Biochemist: The target is the protein component of ribonuclease P from an unclassified Acidobacteriota bacterium.

Target sequence: MGLPPSSAGNPLTPADSGARGRTFPREARLVQRGEFDAVYRTGKRRSSSHFTVFFRANELGQSRFGFSIKKALGGAVVRNRIRRRVREIVRCHRTEIPAGWDIVIHPKSSVTRTAFAALTADLLRLLKNV

Starting minibinder: QREREEMERLFDYLAEKIRKKIEEEGDKEALEAIDKLVRMQREGVEAELSEEEAKARGSEIAGPFMFLLMFYGDPEEEDRAWRLLVYLAQ

Folding the sequences together gives this model.
């Protein structure tokens, strides 16, 4: 345990219970539109009952993740909740996912009515095979 | 030629569908984006582009178009959108 300000403002302590593999740093995120466009342009895709993922090999030695939540899934509150849940899966399991990929994740409507553990298993199955 | 014409019709169909959705949502930036992509596609079809120029144009359209399709599009059209993306990115 070496991060008291994080502990004080948030009980979750990212560094002390194996949490280093659970961090989701800025460099592991796709944010800019051009980064998303590049992933889509490759045309590589996998799908499940709960997610569609697009992916592209990169040369960075780590995988980066972007999230796109379709407008039809709900208003801002609903879409932000979906985003947080899916991001949490990636954060907690990032070291289990192959390195070297830029990945864009699209949740489907079923995500709002599916248990977190089931979503986790489904998404990891897609991501471990990129 | 037959596949090309099918893909051109598919592009127009999907673009029109999401344009209506974008208008309903009042997203001015996305509306400008889709109108630009439609203009680029139409101009490319009308021009006598070399094979290299046509591939570059399709690749330039593919990413931004798929972004809008995945964000605004009908989930039931995703497989058709995928086939179009593969065609454009060739």
């Amino acid at each position: 345990m070496g991060l008291p300000p994080s502990s004080a403002g948030n009980p979750l302590t990212p560094a002390d219970s194996g949490a280093r593999g659970r961090t989701f740093p800025r460099e592991a995120r796709l944010v800019q539109r051009g980064e998303f466009d590049a992933v889509y342009r490759t045309g590589k895709r996998r799908s499940s009952s709960h997610f569609t993922v697009f992916f592209r090999a990169n040369e960075l030695g780590q995988s980066r993740f972007g999230f796109s939540i379709k407008k039809a899934l709900g208003g801002a509150v609903v879409r932000n909740r979906i985003r947080r849940r899916v991001r949490e899966i990636v954060r907690c399991h990032r070291t289990e996912i192959p390195a070297g990929w830029d990945i864009v994740i699209h949740p489907k409507s079923s995500v709002t009515r599916t248990a977190f553990a089931a979503l986790t298993a489904d998404l990891l199955r897609l991501l471990k095979n990129v | 030629q037959r596949e090309r014409e099918e893909m051109e019709r598919l592009f127009d169909y999907l673009a029109e569908k999401i344009r209506k959705k974008i208008e309903e949502e009042g997203d001015k930036e996305a509306l400008e984006a889709i109108d630009k992509l439609v203009r680029m596609q139409r101009e490319g079809v009308e021009a006598e582009l070399s094979e290299e120029e046509a591939k570059a144009r399709g690749s330039e359209i593919a990413g931004p178009f798929m972004f809008l399709l995945m964000f605004y599009g009908d989930p039931e059209e995703e497989d058709r959108a995928w086939r179009l993306l593969v065609y454009l990115a060739q």

Structural biologist: The structures and binding effects are all computed rather than measured, so they may be mistaken.

Biochemist: What happens when binder Glu78, in helix 4, changes to Asp?

Structural biologist: The mutant is far less likely to bind, by the model. Glu78 hydrogen-bonds to target Thr52 and forms a salt bridge with target Lys70, whereas the Asp version has no reliable placement. Asp keeps the charge but is one carbon shorter, so reach probably matters. The starting design remains our template.

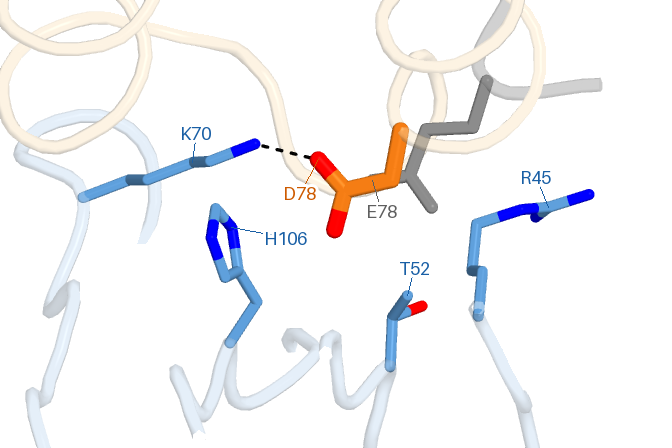
Binder Glu78 to Asp, with the old side chain gray, the new one orange, and target Arg45, Thr52, Lys70 and His106 blue. Each close-up shows one of several predicted models, with close polar atoms joined by dashes; the description keeps to bonds found in a majority of the models.

Biochemist: How about Gly63 to Tyr, in the binder's helix 3?

Structural biologist: That is predicted to diminish binding sharply. Gly63 just grazes target Asp37, Tyr40 and Arg41, and with Tyr there the model cannot settle on a complex. There may be no room for a ring where the helix passes the target.

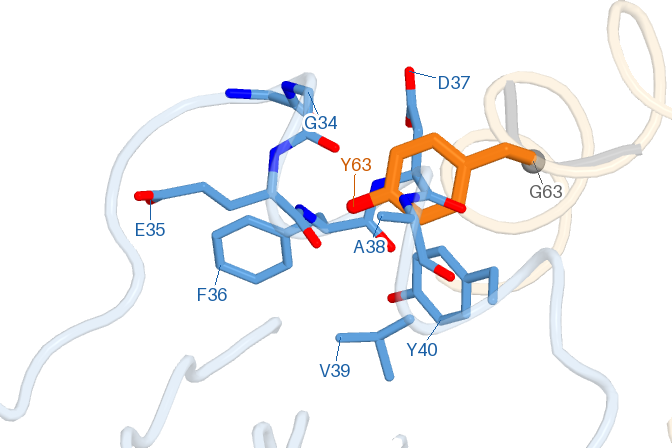
Binder Gly63 to Tyr, with the target stretch from Arg33 to Tyr40.

Biochemist: And Ser59 to Asp, a turn earlier in that helix?

Structural biologist: It comes out far behind in the prediction. Ser59 lightly touches target Arg41, so an acid might seem a natural partner, yet no dependable binding arrangement emerges. That faint contact doesn't explain the loss.

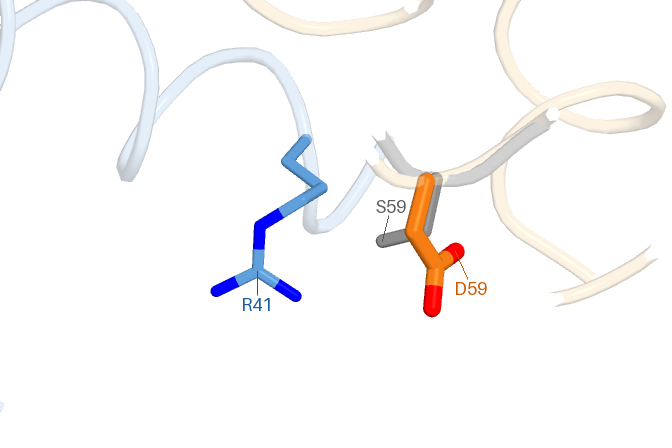
Binder Ser59 to Asp, with target Arg41.

Biochemist: What does binder Phe71 to Leu do, near the end of helix 3?

Structural biologist: The modelled interaction gets stronger, and this becomes the template. Phe rests against target Ile69 and Lys71. Leu gives up Ile69 but keeps both the packing and the backbone-to-backbone hydrogen bond with Lys71, while binder Pro75 gains contact with target Ala72. A smaller hydrophobic group may let this end sit better against the target loop.

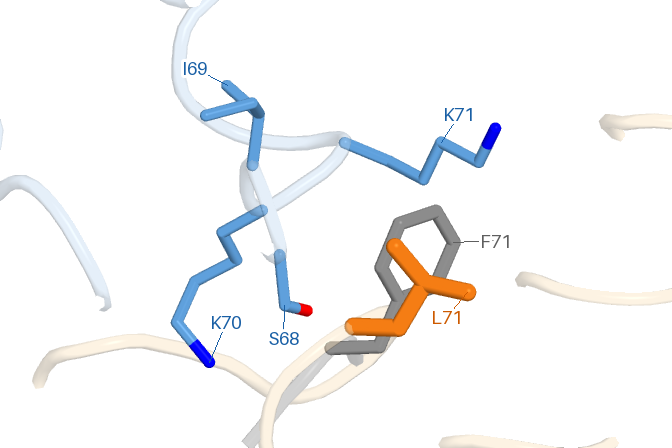
Binder Phe71 to Leu, with target Ser68, Ile69, Lys70 and Lys71.

Biochemist: What about binder Met66 to Trp, also in helix 3?

Structural biologist: This mutant is expected to be a much weaker binder. Met66 lies against target Tyr40 and Phe54, and the Trp version cannot be placed with confidence. Those aromatic residues suit a hydrophobic partner, but the double ring is probably too bulky.

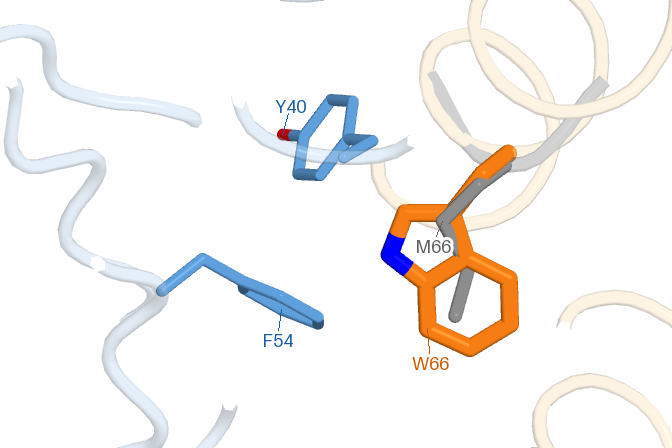
Binder Met66 to Trp, with target Tyr40 and Phe54.

Biochemist: And Met66 to Phe?

Structural biologist: Predicted binding is about the same. Phe contacts target Tyr40 and Phe54 just as Met does, suggesting that the site accepts either a flexible hydrophobic chain or a single ring. The template keeps Met.

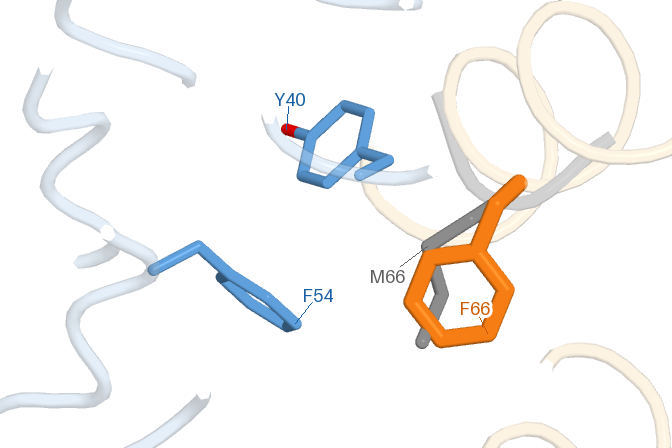
Binder Met66 to Phe, with target Tyr40 and Phe54.

Biochemist: In the binder's helix 4, how does Val86 to Lys fare?

Structural biologist: It comes out ahead in the prediction and is carried forward. Val has no consistent contact with the target, while Lys just reaches target Arg41 and Gly43. Its length and polar tip may help, though such light contacts are a thin explanation.

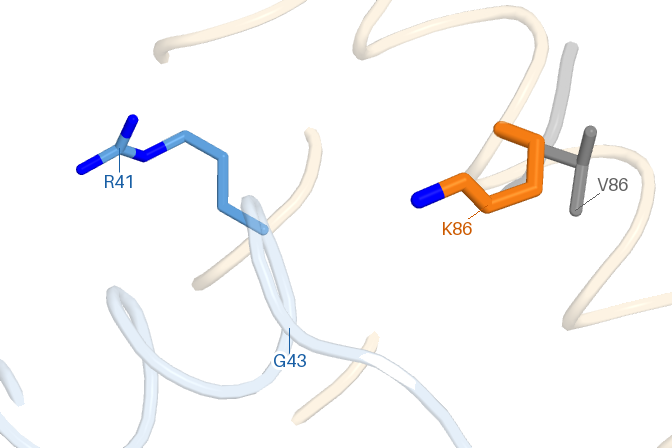
Binder Val86 to Lys, with target Arg41 and Gly43.

Biochemist: What of Asp27 to Lys, in a binder loop?

Structural biologist: The modelled interaction gets far weaker. Asp27 has no regular partner on the target, so contacts don't explain why the mutant lacks a well-defined complex. Reversing the charge might be unfavorable near so basic a target, or might disturb the binder itself.

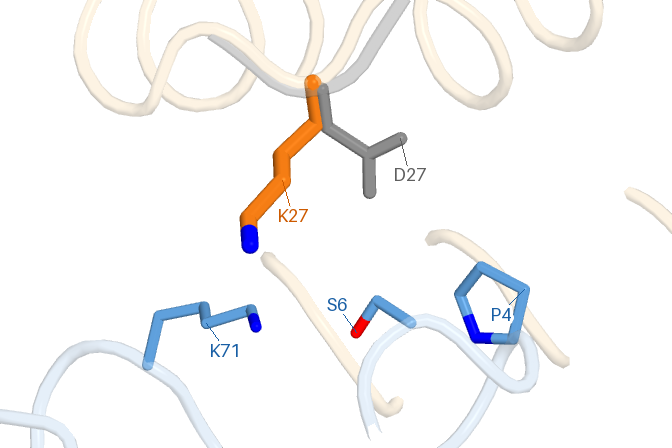
Binder Asp27 to Lys, with target Pro4, Ser6 and Lys71.

Biochemist: And binder Gly73 to Ala, in the loop between helices 3 and 4?

Structural biologist: This change is predicted to boost binding, and it joins the template. Ala keeps the backbone hydrogen bond to target Lys70. Binder Trp82 picks up packing against target Lys44, and binder Leu85 against target Tyr40. Meanwhile, binder Leu69 loses a backbone hydrogen bond to target Lys70, and binder Leu71 its packing against target Lys71. Ala is less flexible than Gly and may steady the turn that positions helix 4.

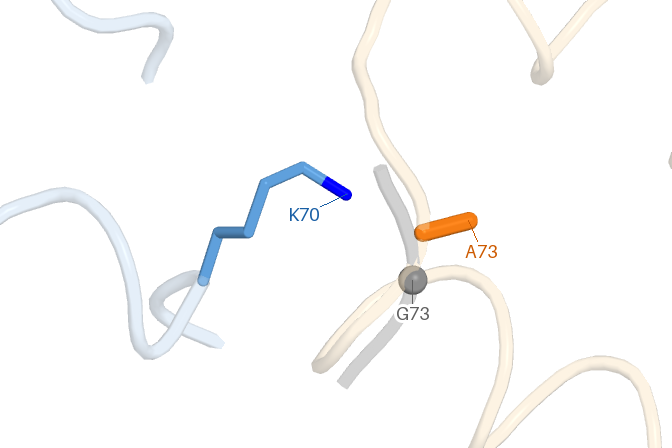
Binder Gly73 to Ala, with target Lys70.

Biochemist: Back in helix 3, what does binder Ser59 to Gln do?

Structural biologist: It comes out roughly level in the prediction, so Ser stays. Both side chains only brush target Arg41. Since the longer, neutral Gln is tolerated, the trouble with Asp may be its charge or its poor fit to a helix.

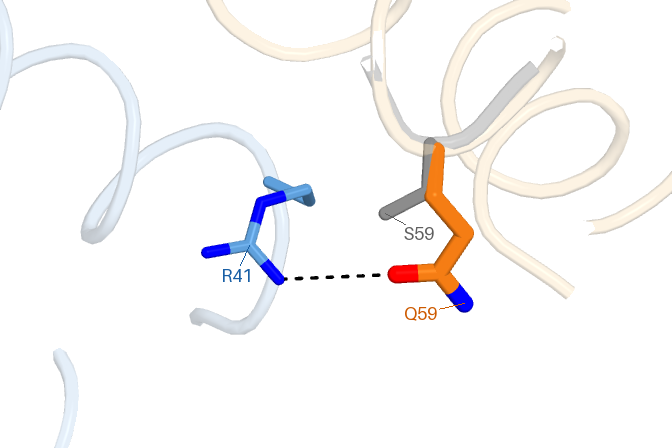
Binder Ser59 to Gln, with target Arg41.

Biochemist: How about binder Ala89 to Tyr, at the end of helix 4?

Structural biologist: By the model, binding becomes much less likely. Ala89 makes glancing contact with target Arg41, and the mutant has no convincing placement. Tyr can stack against arginine, but here it may simply crowd the surface.

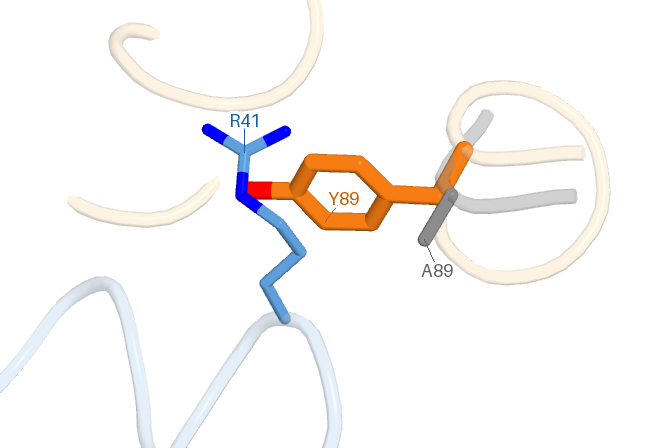
Binder Ala89 to Tyr, with target Arg41.

Biochemist: And Glu25 to Arg, in the binder's helix 1?

Structural biologist: That falls far behind in the prediction. In the template, Glu25 sits at the edge of contact with target Lys71 and Arg79; with Arg, the complex becomes uncertain. Putting a positive charge beside two others plausibly turns attraction into repulsion.

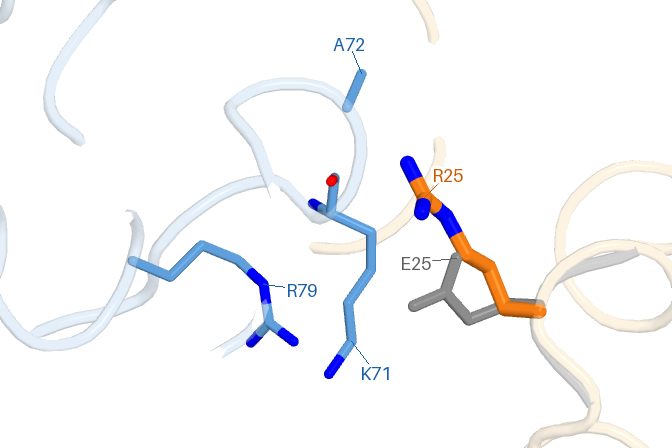
Binder Glu25 to Arg, with target Lys71, Ala72 and Arg79.

Biochemist: What happens with binder Gly63 to Leu?

Structural biologist: A far weaker binder is expected. Gly's close approach to target Asp37, Tyr40 and Arg41 gives way to no clear arrangement at all. Leu is smaller than Tyr, but apparently still too large.

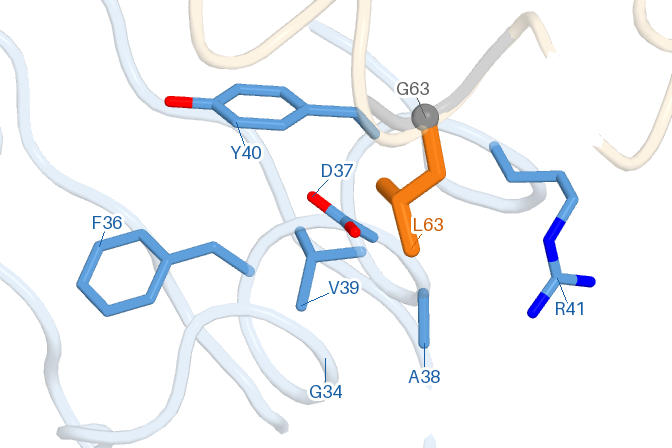
Binder Gly63 to Leu, with target residues including Asp37, Tyr40 and Arg41.

Biochemist: And binder Lys86 to Glu, in helix 4?

Structural biologist: The modelled interaction weakens, so Lys stays. In the current template, Lys86 hydrogen-bonds to the backbone of target Gly43. Glu instead forms a salt bridge with target Arg45, and binder Asp79 loses its own bridge to that residue. Binder Trp82 trades target Lys44 for Thr52, binder Leu85 trades target Tyr40 for Gly43, and binder Leu69 regains its bond to target Lys70. The new salt bridge seems merely to replace an existing one, at the cost of the Gly43 hydrogen bond.

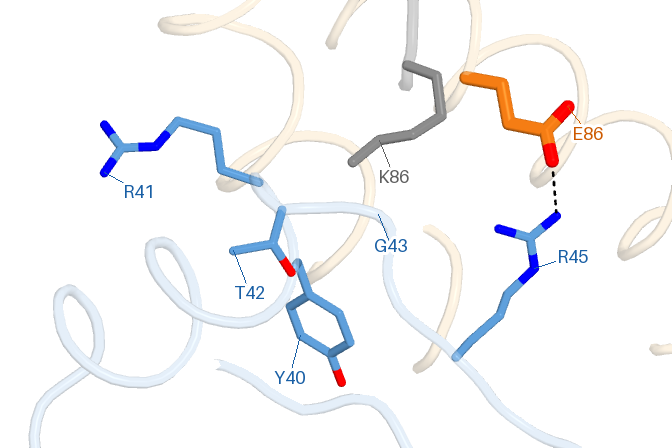
Binder Lys86 to Glu, with target Tyr40, Arg41, Thr42, Gly43 and Arg45.

Biochemist: What about binder Gly63 to Ala?

Structural biologist: It is predicted to diminish binding greatly. One added methyl group where Gly skims target Asp37, Tyr40 and Arg41 leaves the model unsure where the binder sits. Together with Tyr and Leu, this suggests that helix 3 passes too close for a side chain.

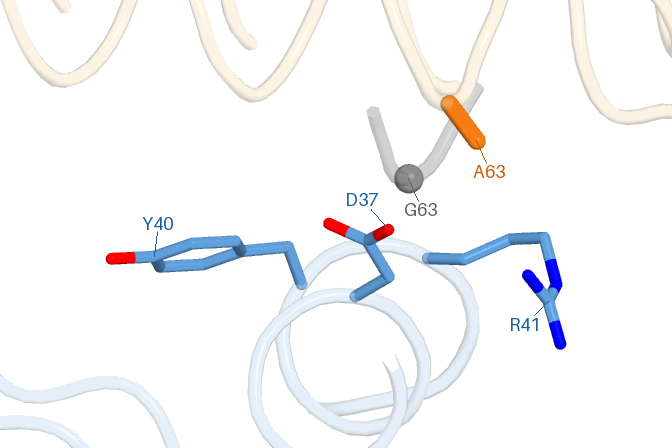
Binder Gly63 to Ala, with target Asp37, Tyr40 and Arg41.

Biochemist: How does binder Leu85 to Val fare, in helix 4?

Structural biologist: This mutant is more likely to bind, by the model, and becomes the template. Leu presses against target Tyr40, which Val only grazes. However, binder Glu78 gains a backbone hydrogen bond with target Arg45, and binder Trp82 gains packing against target Gly43. The shorter side chain may let helix 4 settle against the target strand.

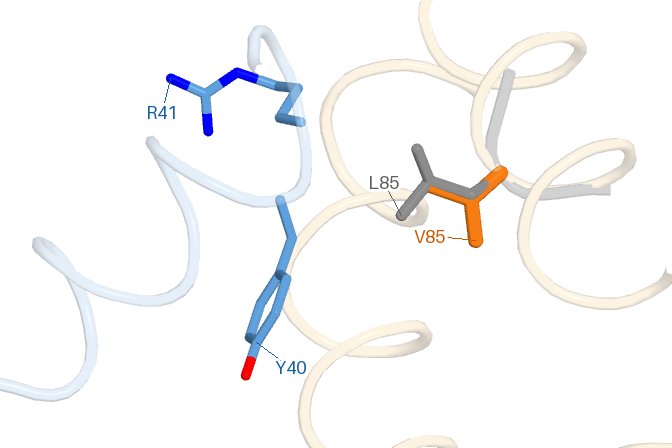
Binder Leu85 to Val, with target Tyr40 and Arg41.

Biochemist: And binder Met70 to Thr, in helix 3?

Structural biologist: The modelled interaction is essentially unchanged, and Met is retained. Thr keeps the contacts with target Tyr40 and Phe54 and the backbone hydrogen bond to target Lys70, but exchanges packing against target His106 for a hydrogen bond to target Ser68. Binder Leu71 also gains contact with target Lys71, and binder Trp82 with target Tyr40. The gains and the loss appear to cancel.

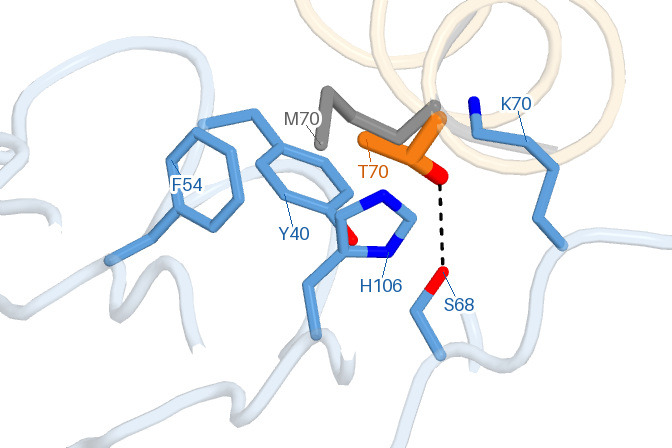
Binder Met70 to Thr, with target Tyr40, Phe54, Ser68, Lys70 and His106.

Biochemist: What does binder Leu68 to Ala do, in the same helix?

Structural biologist: It is expected to make a much weaker binder. Leu68 scarcely reaches target Arg33, and Ala has no lasting contact. Yet the binder shifts, and its Glu78 loses both the backbone hydrogen bond with target Arg45 and the salt bridge with target Lys70. Leu68 may support the binder's own packing and so keep the interface aligned.

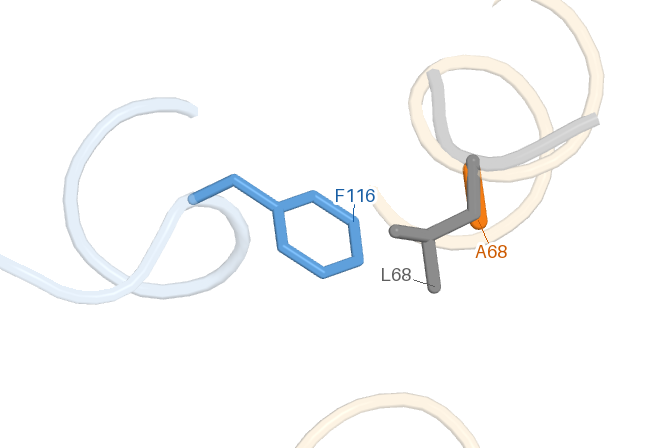
Binder Leu68 to Ala, with target Phe116.

Biochemist: Which design is best overall?

Structural biologist: The template carrying Phe71 to Leu, Val86 to Lys, Gly73 to Ala and Leu85 to Val. It comes out far ahead of the start in the prediction, with a confidently modelled interface.

Final sequence: QREREEMERLFDYLAEKIRKKIEEEGDKEALEAIDKLVRMQREGVEAELSEEEAKARGSEIAGPFMFLLMLYADPEEEDRAWRLVKYLAQ

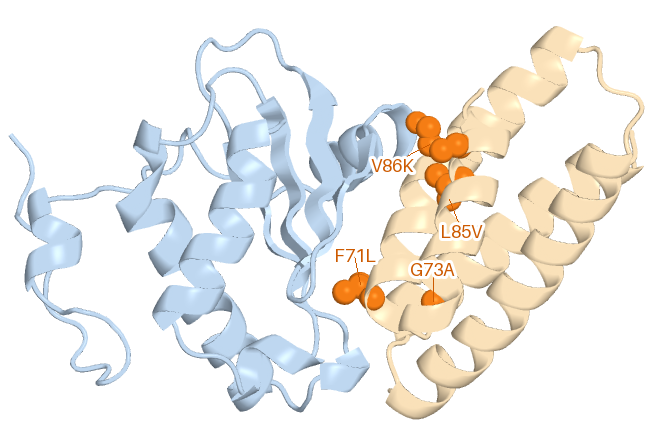
The whole final complex, with the target pale blue, the binder pale orange, and side chains that differ from the start as orange spheres.

Biochemist: So what does this target want from a binder?

Structural biologist: The predictions favor a hydrophobic face on helix 3. Binder Met66 and Met70 cover target Tyr40 and Phe54, binder Phe67 meets target Arg33, Phe36 and Tyr40, and binder Pro64 rests on target Asp37. Phe is tolerated at binder position 66, and Thr at 70. Backbone hydrogen bonds hold the target's Lys70 and Lys71 loop, with Leu preferred at binder position 71 and Ala at 73.

On helix 4, they favor Trp82 lying across target Gly43, Lys44, Arg45 and Phe54, with the acids Glu78 and Asp79 pairing with target Lys70 and Arg45, respectively. A compact Val suits binder position 85, and Lys at 86 reaches the target backbone.

In the binder, they argue against replacing Gly63, placing Trp at 66 or Tyr at 89, shortening Glu78, putting Asp at 59, reversing the charge of Glu25 or Asp27, and trimming Leu68. Several of these residues hardly touch the target, yet predicted binding depends heavily on them.